# Mutating an antibody against an ASCH domain-containing protein

An exposed isoleucine sat on a strand of the target, an ASCH domain-containing protein, offering a hydrophobic foothold among charged side chains. The starting antibody Fv touched it with both chains. Every structure and outcome described here was computed, and none was measured.

Target: MAYQETVVIRVNEVNPSWKQKDWLERGHQWWKASAARIIDCAELFVLDAKDRVMAVARVAGVEKDLDEGRGRISIIYREFTTEHELIGKTIRRPGSRNPVVYLRDIEVID

Starting antibody: VH: QVQLVQSGAEVKKPGASVKVSCKAFGYTSTFYFIHWVRQAPGQGLEWVGWIIMSGGSRRYAQKFQGRVTMTRDTSISTAYMELSRLRSDDTAVYYCARHLRIEDWAFDSWGQGTMVTVSS VL: DIQMTQSPSSVSASVGDRVTIACQASQYIEKYLNWYQQRPGKAPQLLIYKASTLQSGVPSRFSGSGSGTDFTLTINSLQPEDFATYYCQQDYNLIPTFGGGTKLEIK

Predicted structure:
């Protein structure tokens, strides 16, 4: 069976007052990332600065910034849920300076 | 209180072009879609295409490929639809519409419509 | 493209009647089906989104149901202001399509 990647974006913020829509607003744009790779992802995870899952959304598309030519992208998301089982959990994120990573398997850590 | 205000009615000859504007008021986000939907007299609704205001990405219905161009000017919160090589069956009211939230794609705000009449 | 088939094309009814309008998609669209009301000479107005969620300000006599390919709009106690044309529209993907419309006329 083919494995599908999840696009995982870490936002450098910890904010207990933000709701999932606030995390998605902050986390869906503007990133240096591969549009081709993101479009093949089913889901977007937005993490806070402590790698806790703050929002989960369905990836529906990608917009490139046509005006600036800097290669930054925005993720078009379809739907999110406040009841995803992973929300609030800390997950293992590869040691990368890029806030955008791609995971085939999501590993919860304590 | 989002409002979409369109340019006025147009009368055109076959073969000409028309450019309709749609100005958004009361919207604070730059990331939103403007869709264009037309309705011929006595007929149903027909989607023409969309443009995303922030990055300028666009998609057109296959029927209009090659004849429609959608543009925008973010400094005045205005989207444009230009339809070329007009035919009599392009006579319609042209609406702009948007959805309030990026994740909810239902058209919750509509412009007043722009009548485009194509006649000899 | 996803084709939307709406029925009936017109219906005559009296104030107080219950009216049901059907919409069928050419493929599975989950719950991504919207309903609009259009009064003569006016732009369409959103009534229902995601098959069954009422838009803010819409009277509770309107309801929507269905998922997959078969959807209905129901008006439980028809009022004089409800005589209009109704459209279903799928937004399953970023290429929206509309049903052909149902004109609701006073009997």
């Amino acid at each position: 069976m083919a494995y599908q990647e999840t696009v995982v974006i870490r936002v450098n913020e910890v904010n207990p007052s933000w709701k999932q829509k606030d995390w998605l607003e902050r986390g869906h744009q503007w990133w240096k990332a591969s549009a081709a790779r993101i479009i093949d992802c089913a889901e977007l995870f937005v993490l806070d600065a402590k790698d806790r899952v703050m929002a989960v959304a369905r990836v529906a598309g990608v917009e490139k910034d046509l005006d600036e030519g800097r290669g930054r992208i925005s993720i078009i998301y379809r739907e999110f849920t406040t009841e995803h089982e992973l929300i609030g959990k800390t997950i293992r994120r590869p040691g990368s300076r890029n806030p955008v990573v791609y995971l085939r398997d999501i590993e919860v850590i304590d | 209180q989002v409002q979409l205000v369109q340019s006025g009615a147009e009368v055109k000859k076959p073969g000409a072009s028309v450019k309709v504007s749609c100005k958004a008021f009361g919207y604070t986000s730059t990331f939103y879609f403007i869709h264009w939907v037309r309705q011929a007299p006595g007929q149903g609704l027909e989607w023409v295409g969309w443009i995303i205001m922030s990055g300028g990405s666009r998609r057109y219905a296959q029927k209009f490929q090659g004849r429609v161009t959608m543009t925008r000017d973010t400094s005045i919160s205005t989207a444009y639809m230009e339809l070329s090589r007009l035919r009599s069956d392009d006579t319609a009211v042209y609406y702009c519409a948007r959805h309030l939230r990026i994740e909810d794609w239902a058209f919750d705000s509509w412009g007043q419509g722009t009548m485009v009449t194509v006649s000899s | 493209d996803i084709q939307m088939t709406q029925s009936p094309s017109s219906v005559s009814a009296s104030v107080g009647d219950r009216v049901t309008i059907a919409c069928q998609a050419s493929q599975y669209i989950e719950k991504y089906l919207n309903w609009y009301q259009q009064r003569p000479g006016k732009a369409p107005q959103l009534l229902i989104y995601k098959a069954s969620t009422l838009q803010s300000g819409v009277p509770s006599r309107f309801s929507g149901s269905g998922s997959g390919t078969d959807f209905t709009l129901t008006i439980n106690s028809l009022q004089p202001e409800d005589f209009a044309t109704y459209y279903c529209q799928q937004d399953y993907n970023l290429i929206p399509t509309f049903g052909g419309g149902t004109k609701l006329e006073i009997k």

The prefixes H: and L: mark the antibody's heavy and light chains, each numbered sequentially. Residues without a prefix, such as that isoleucine, I76, belong to the target. Each candidate was compared with its parent, the best design up to that point.

## H:I52Y/H:R101M/L:Y92L

In the starting antibody, H:I52 of CDR-H2 rested against E63, H:R101 of CDR-H3 lay near the similarly charged K21, and L:Y92 of CDR-L3 only grazed R78. With tyrosine, methionine and leucine in their respective places, the candidate was predicted to bind more tightly and became the parent.

The pose shifted. H:Y52 hydrogen-bonded to H28 and touched I76, H:M101 lay against H28, I76 and Y77, and the backbone of L:L92 bonded to R78. H:S54 gained a hydrogen bond to Q29, while H:G55 and H:G56 lost theirs to E63. Trading charge repulsion for hydrophobic packing plausibly helped, but this candidate could not separate the mutations' contributions.

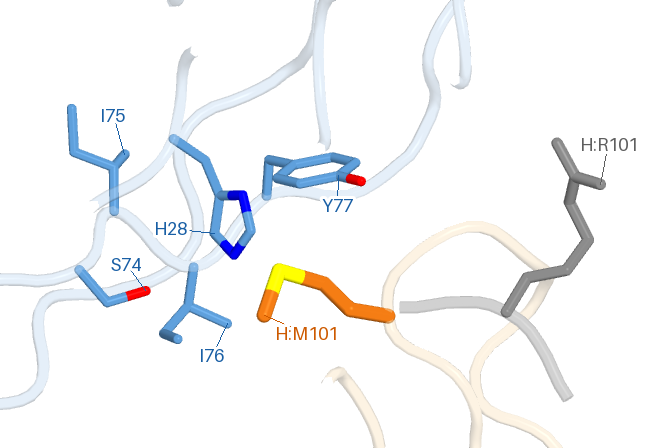
H:R101M is shown with the old binder laid onto the new pose, the old side chain in gray, the new in orange, and target residues H28, S74, I75, I76 and Y77 in blue. Throughout, dashed lines are the polar contacts of just the one model drawn; the description keeps to bonds found in a majority of the models.

## H:S57I

Isoleucine replaced H:S57, a CDR-H2 serine that touched and hydrogen-bonded to E63. The result was superior by the score and was carried forward.

H:I57 spread across E63, D65, S74 and I76. Nearby, the backbone of H:G55 bonded to E68 and H:R58 formed a salt bridge with D67, although H:F33 and H:Y52 slipped off I76 and H:F31 left Q29. The broader packing probably outweighed the lost hydrogen bond, since even acidic residues have carbon atoms for a nonpolar neighbor to rest on.

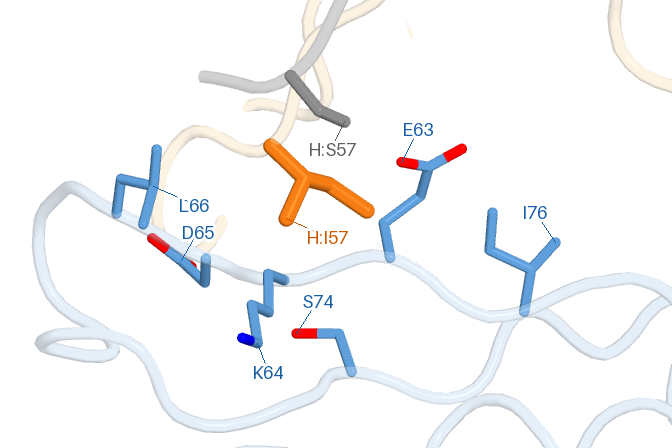
H:S57I is shown among target residues E63, K64, D65, L66, S74 and I76.

## H:M101V

H:M101, which lay on I76 and Y77 in the parent, was shortened to valine. Predicted binding was far weaker, and the parent was kept.

No reliable pose emerged. Valine branches close to the backbone, and it may have lacked the reach and flexibility that let methionine settle on this strand.

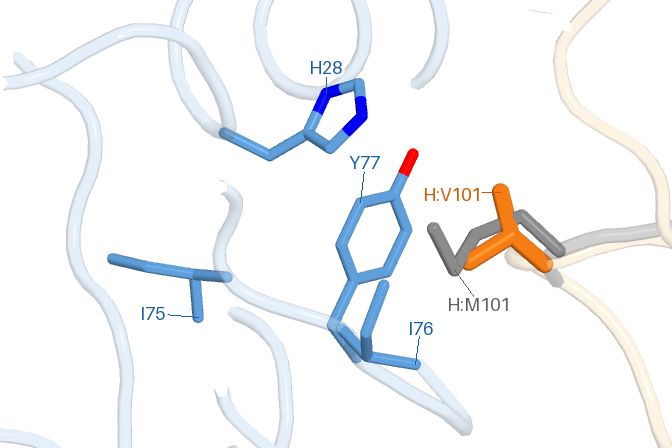
H:M101V is shown near target residues H28, I75, I76 and Y77.

## H:W105F

The CDR-H3 tryptophan H:W105 covered A60, I76 and R78. Changing it to phenylalanine left the candidate about level with the parent by the score, and the mutation was not adopted.

The smaller ring made no consistent contact. However, H:F33 regained I76, H:M101 reached H28, and H:D104 formed a salt bridge with R78, gains that may have offset the loss.

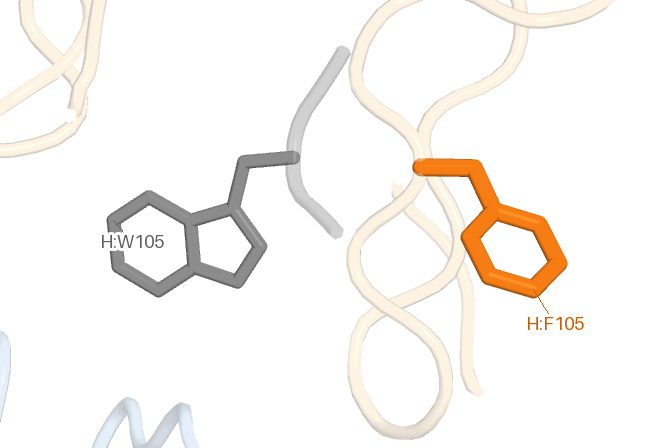
H:W105F is shown with the old binder laid onto the new pose and no target residue close enough to draw.

## H:R59K/H:M101F/L:E30Y

H:R59 of CDR-H2 formed a salt bridge with E63, L:E30 of CDR-L1 formed another with R58, and H:M101 touched I76 and Y77. Substituting lysine, tyrosine and phenylalanine, respectively, gave a candidate far inferior by the score, which was discarded.

Its placement on the target was uncertain. Tyrosine removed the charge facing R58, lysine shortened the reach toward E63, and phenylalanine put a rigid ring where a flexible chain had been. Any of these could have been responsible.

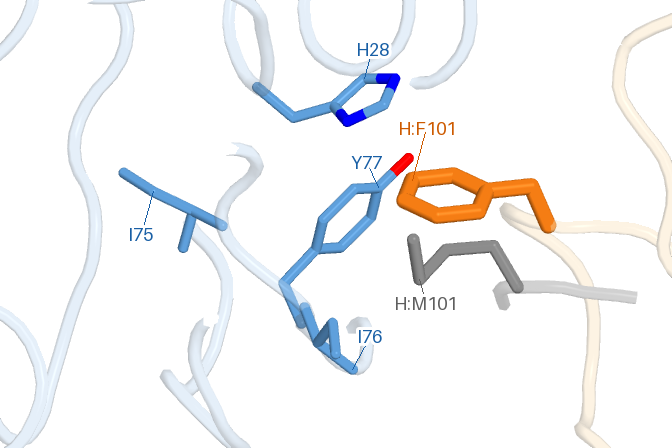
H:M101F is shown beside target residues H28, I75, I76 and Y77.

## H:F31M/H:G55S/L:Y32R

Methionine replaced H:F31 of CDR-H1, which leaned on the helix residues E25 and H28. Serine replaced H:G55, whose backbone bonded to E68, and arginine replaced L:Y32 of CDR-L1, which hydrogen-bonded to R58 and E79 and touched R78. The candidate was predicted to bind much more weakly, so the parent stood.

There was no trustworthy pose to inspect. An arginine near R58 and R78 might have been repelled, though losing the phenylalanine ring or the glycine's flexibility could also have mattered.

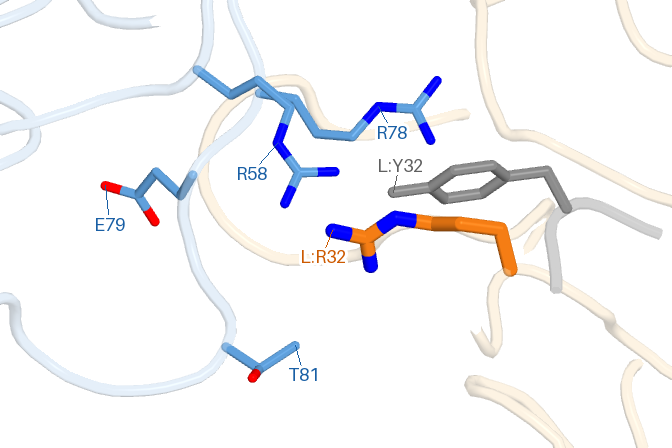
L:Y32R is shown with target residues R58, R78, E79 and T81.

## H:G55K/H:E103G

H:G55 and the CDR-H3 residue H:E103 made backbone-to-backbone hydrogen bonds with E68 and R78, respectively. With lysine at the former and glycine at the latter, the candidate was markedly inferior by the score and was dropped.

The complex could not be modelled with confidence. Glycine permits backbone angles that other residues disfavor, so removing it from one loop and adding it to another may have disturbed both.

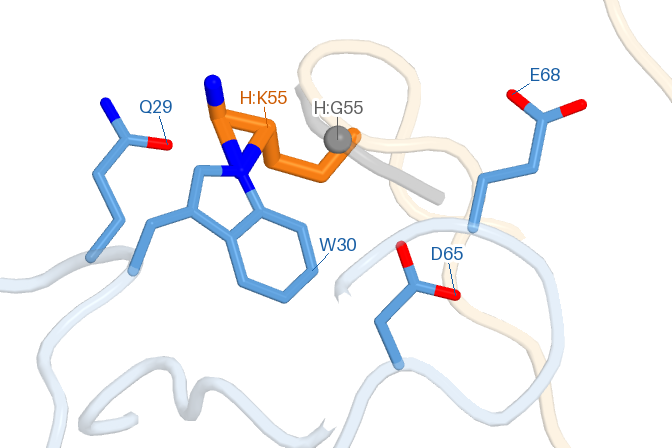
H:G55K is shown near target residues Q29, W30, D65 and E68.

## H:E103D

Aspartate shortened H:E103, the backbone partner of R78, while keeping its charge. Predicted binding was essentially unchanged, and the parent remained.

H:D103 had no lasting contact with the target, which suggested that the bond to R78 contributed little in this parent.

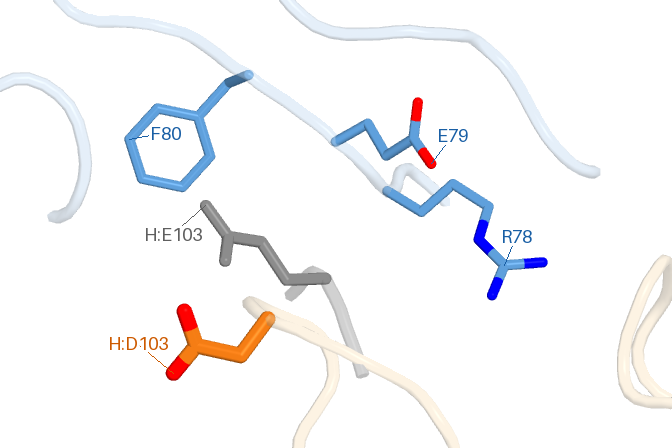
H:E103D is shown beside target residues R78, E79 and F80.

## H:M101Q/H:I102L/L:L92Y

Glutamine replaced H:M101 on I76 and Y77, leucine replaced H:I102 on Y77 and F80, and L:L92, whose backbone bonded to R78, reverted to tyrosine. Much weaker binding was predicted, and none of the mutations was kept.

H:Q101 still touched I76 and Y77 and added a hydrogen bond to the backbone of I75. H:L102 met K21 and Y77 but not F80, and L:Y92 merely brushed R78. The lost contacts, or the cost of burying a polar amide, may have outweighed the new bond.

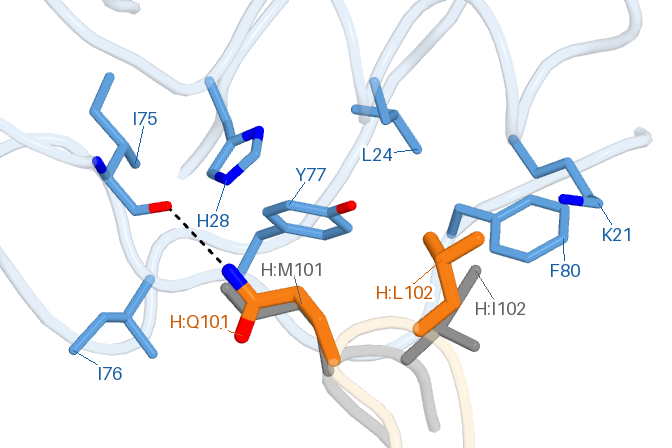
H:M101Q/H:I102L is shown with target residues including K21, I75, I76, Y77 and F80.

## H:Y52I

H:Y52, which lay against H28 and hydrogen-bonded to it, was returned to the original isoleucine. By the score this reversion was far inferior, and tyrosine stayed.

No dependable pose was found. Because it isolated one of the first candidate's mutations, the reversion showed that tyrosine mattered in this parent, probably through the fit of its ring and hydroxyl to H28.

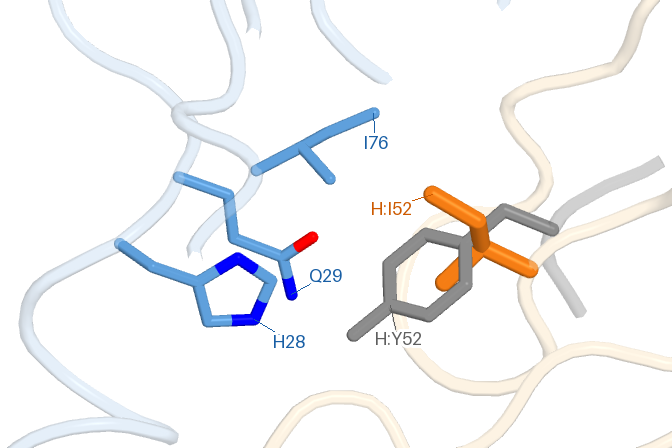
H:Y52I is shown near target residues H28, Q29 and I76.

## H:W50S

Serine replaced H:W50, a CDR-H2 tryptophan resting on I76. The candidate was expected to bind far more weakly and was set aside.

Its pose was unresolved. So small a side chain may have left I76 uncovered or deprived the neighboring antibody loops of support.

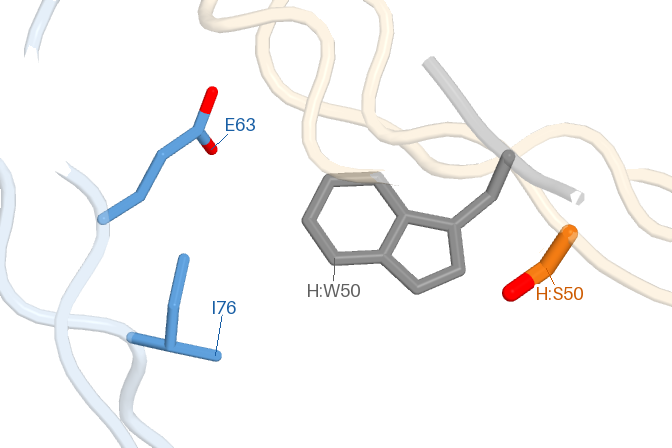
H:W50S is shown with target residues E63 and I76.

## H:W105F/H:D108H

Phenylalanine again replaced H:W105 over A60, I76 and R78, now alongside histidine in place of H:D108, a CDR-H3 residue with no stable target contact. The pair was superior by the score, and this candidate became the parent.

This time H:F105 held on to A60, I76 and R78. H:F33 gained I76 and H:M101 gained H28, while H:I102 left Y77. Since H:W105F alone had been neutral, the gain seemed to require H:D108H, by itself or in combination. H:H108 made no stable target contact either, so the contacts did not explain its role, though it may have altered the loop's shape.

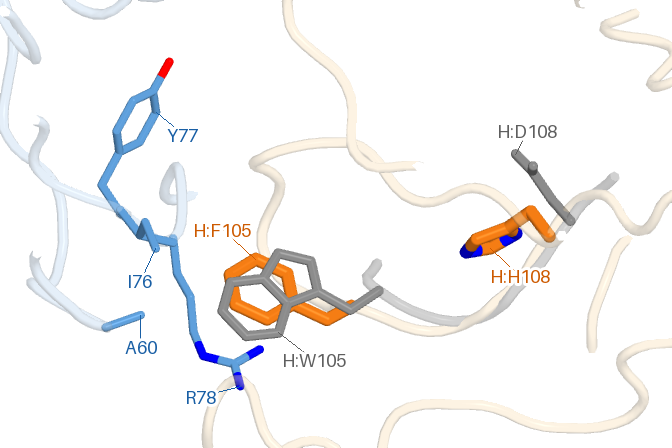
H:W105F/H:D108H is shown with target residues A60, I76, Y77 and R78.

## H:M101V/H:E103V

In the new parent, H:M101 touched H28, I76 and Y77, while H:E103 bonded to R78 and E79 through its backbone and to T81 through its side chain. Changing both to valine gave much weaker predicted binding, and the parent was retained.

H:V101 kept only Y77, and H:V103 had no regular partner. H:W50 and H:F105 also lost I76, and H:I57 lost S74. This fitted the idea that valine was too short to stand in for H:M101, but left the share of H:E103V unknown.

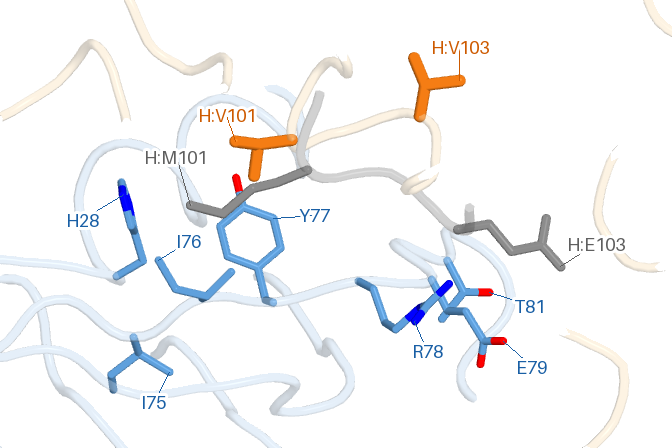
H:M101V/H:E103V is shown with target residues including H28, I76, Y77, R78, E79 and T81.

## H:I102R

Arginine replaced H:I102, which by now only skimmed R78 and E79. The candidate proved greatly inferior by the score and was not kept.

It yielded no convincing pose, and the isoleucine's light contacts did not explain so large a loss. A long, positive side chain may have been hard to accommodate near R78.

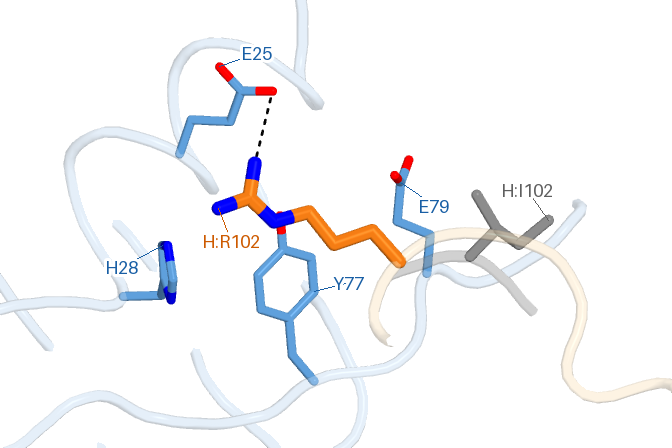
H:I102R is shown among target residues E25, H28, Y77 and E79.

## H:Y52R

H:Y52, still touching and hydrogen-bonded to H28, was changed to arginine. This candidate was predicted to bind far more weakly, leaving the parent in place.

Its binding mode remained uncertain. Arginine can donate hydrogen bonds and isoleucine can pack, yet neither substituted for tyrosine, suggesting that the position favored an aromatic ring with a polar tip.

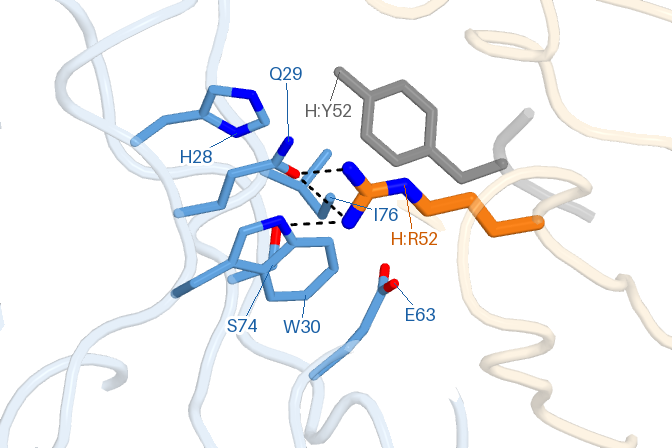
H:Y52R is shown near target residues H28, Q29, W30, E63, S74 and I76.

## The resulting antibody

The best design carried H:I52Y/H:S57I/H:R101M/H:W105F/H:D108H/L:Y92L. It was far superior to the start by the score, and its interface was modelled with confidence.

Final antibody: VH: QVQLVQSGAEVKKPGASVKVSCKAFGYTSTFYFIHWVRQAPGQGLEWVGWIYMSGGIRRYAQKFQGRVTMTRDTSISTAYMELSRLRSDDTAVYYCARHLMIEDFAFHSWGQGTMVTVSS VL: DIQMTQSPSSVSASVGDRVTIACQASQYIEKYLNWYQQRPGKAPQLLIYKASTLQSGVPSRFSGSGSGTDFTLTINSLQPEDFATYYCQQDLNLIPTFGGGTKLEIK

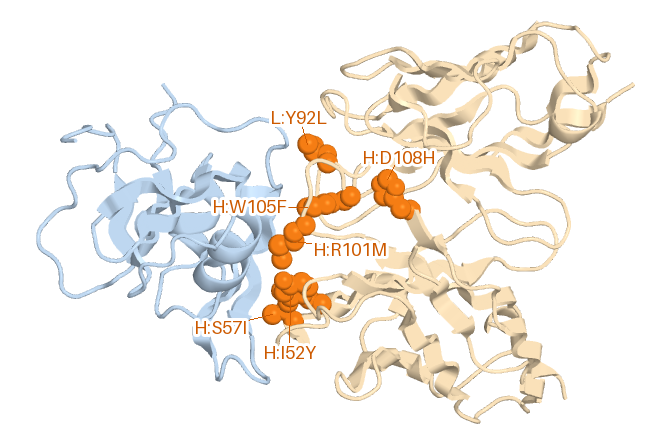
The whole final complex is shown with the target in pale blue, the binder in pale orange, and side chains that differ from the start as orange spheres.

## What the target wanted from a binder

The predictions favored nonpolar cover around I76, supplied by H:F33, H:W50, H:I57, H:M101, H:F105 and L:L94. Single mutations gave the clearest support for a large aromatic at H:50, isoleucine over serine at H:57, a long, flexible methionine at H:101, and a tyrosine at H:52 facing H28. Position H:105 accepted either aromatic tried, with phenylalanine coming out ahead only alongside H:D108H.

Around that patch, the favored model matched charges. H:R58, H:R59 and H:R72 faced the acidic stretch of E63, D67 and E68, while L:E30 and L:D91 paired with the target's R58 and R78, supported by L:Y32. These pairings were not tested individually.

The predictions argued against serine at H:50, valine at H:101, isoleucine at H:52, and arginine at H:52 or H:102. More tentatively, because the evidence came from combined mutations, they favored keeping H:G55 and L:Y32 and avoiding a positive charge at H:101.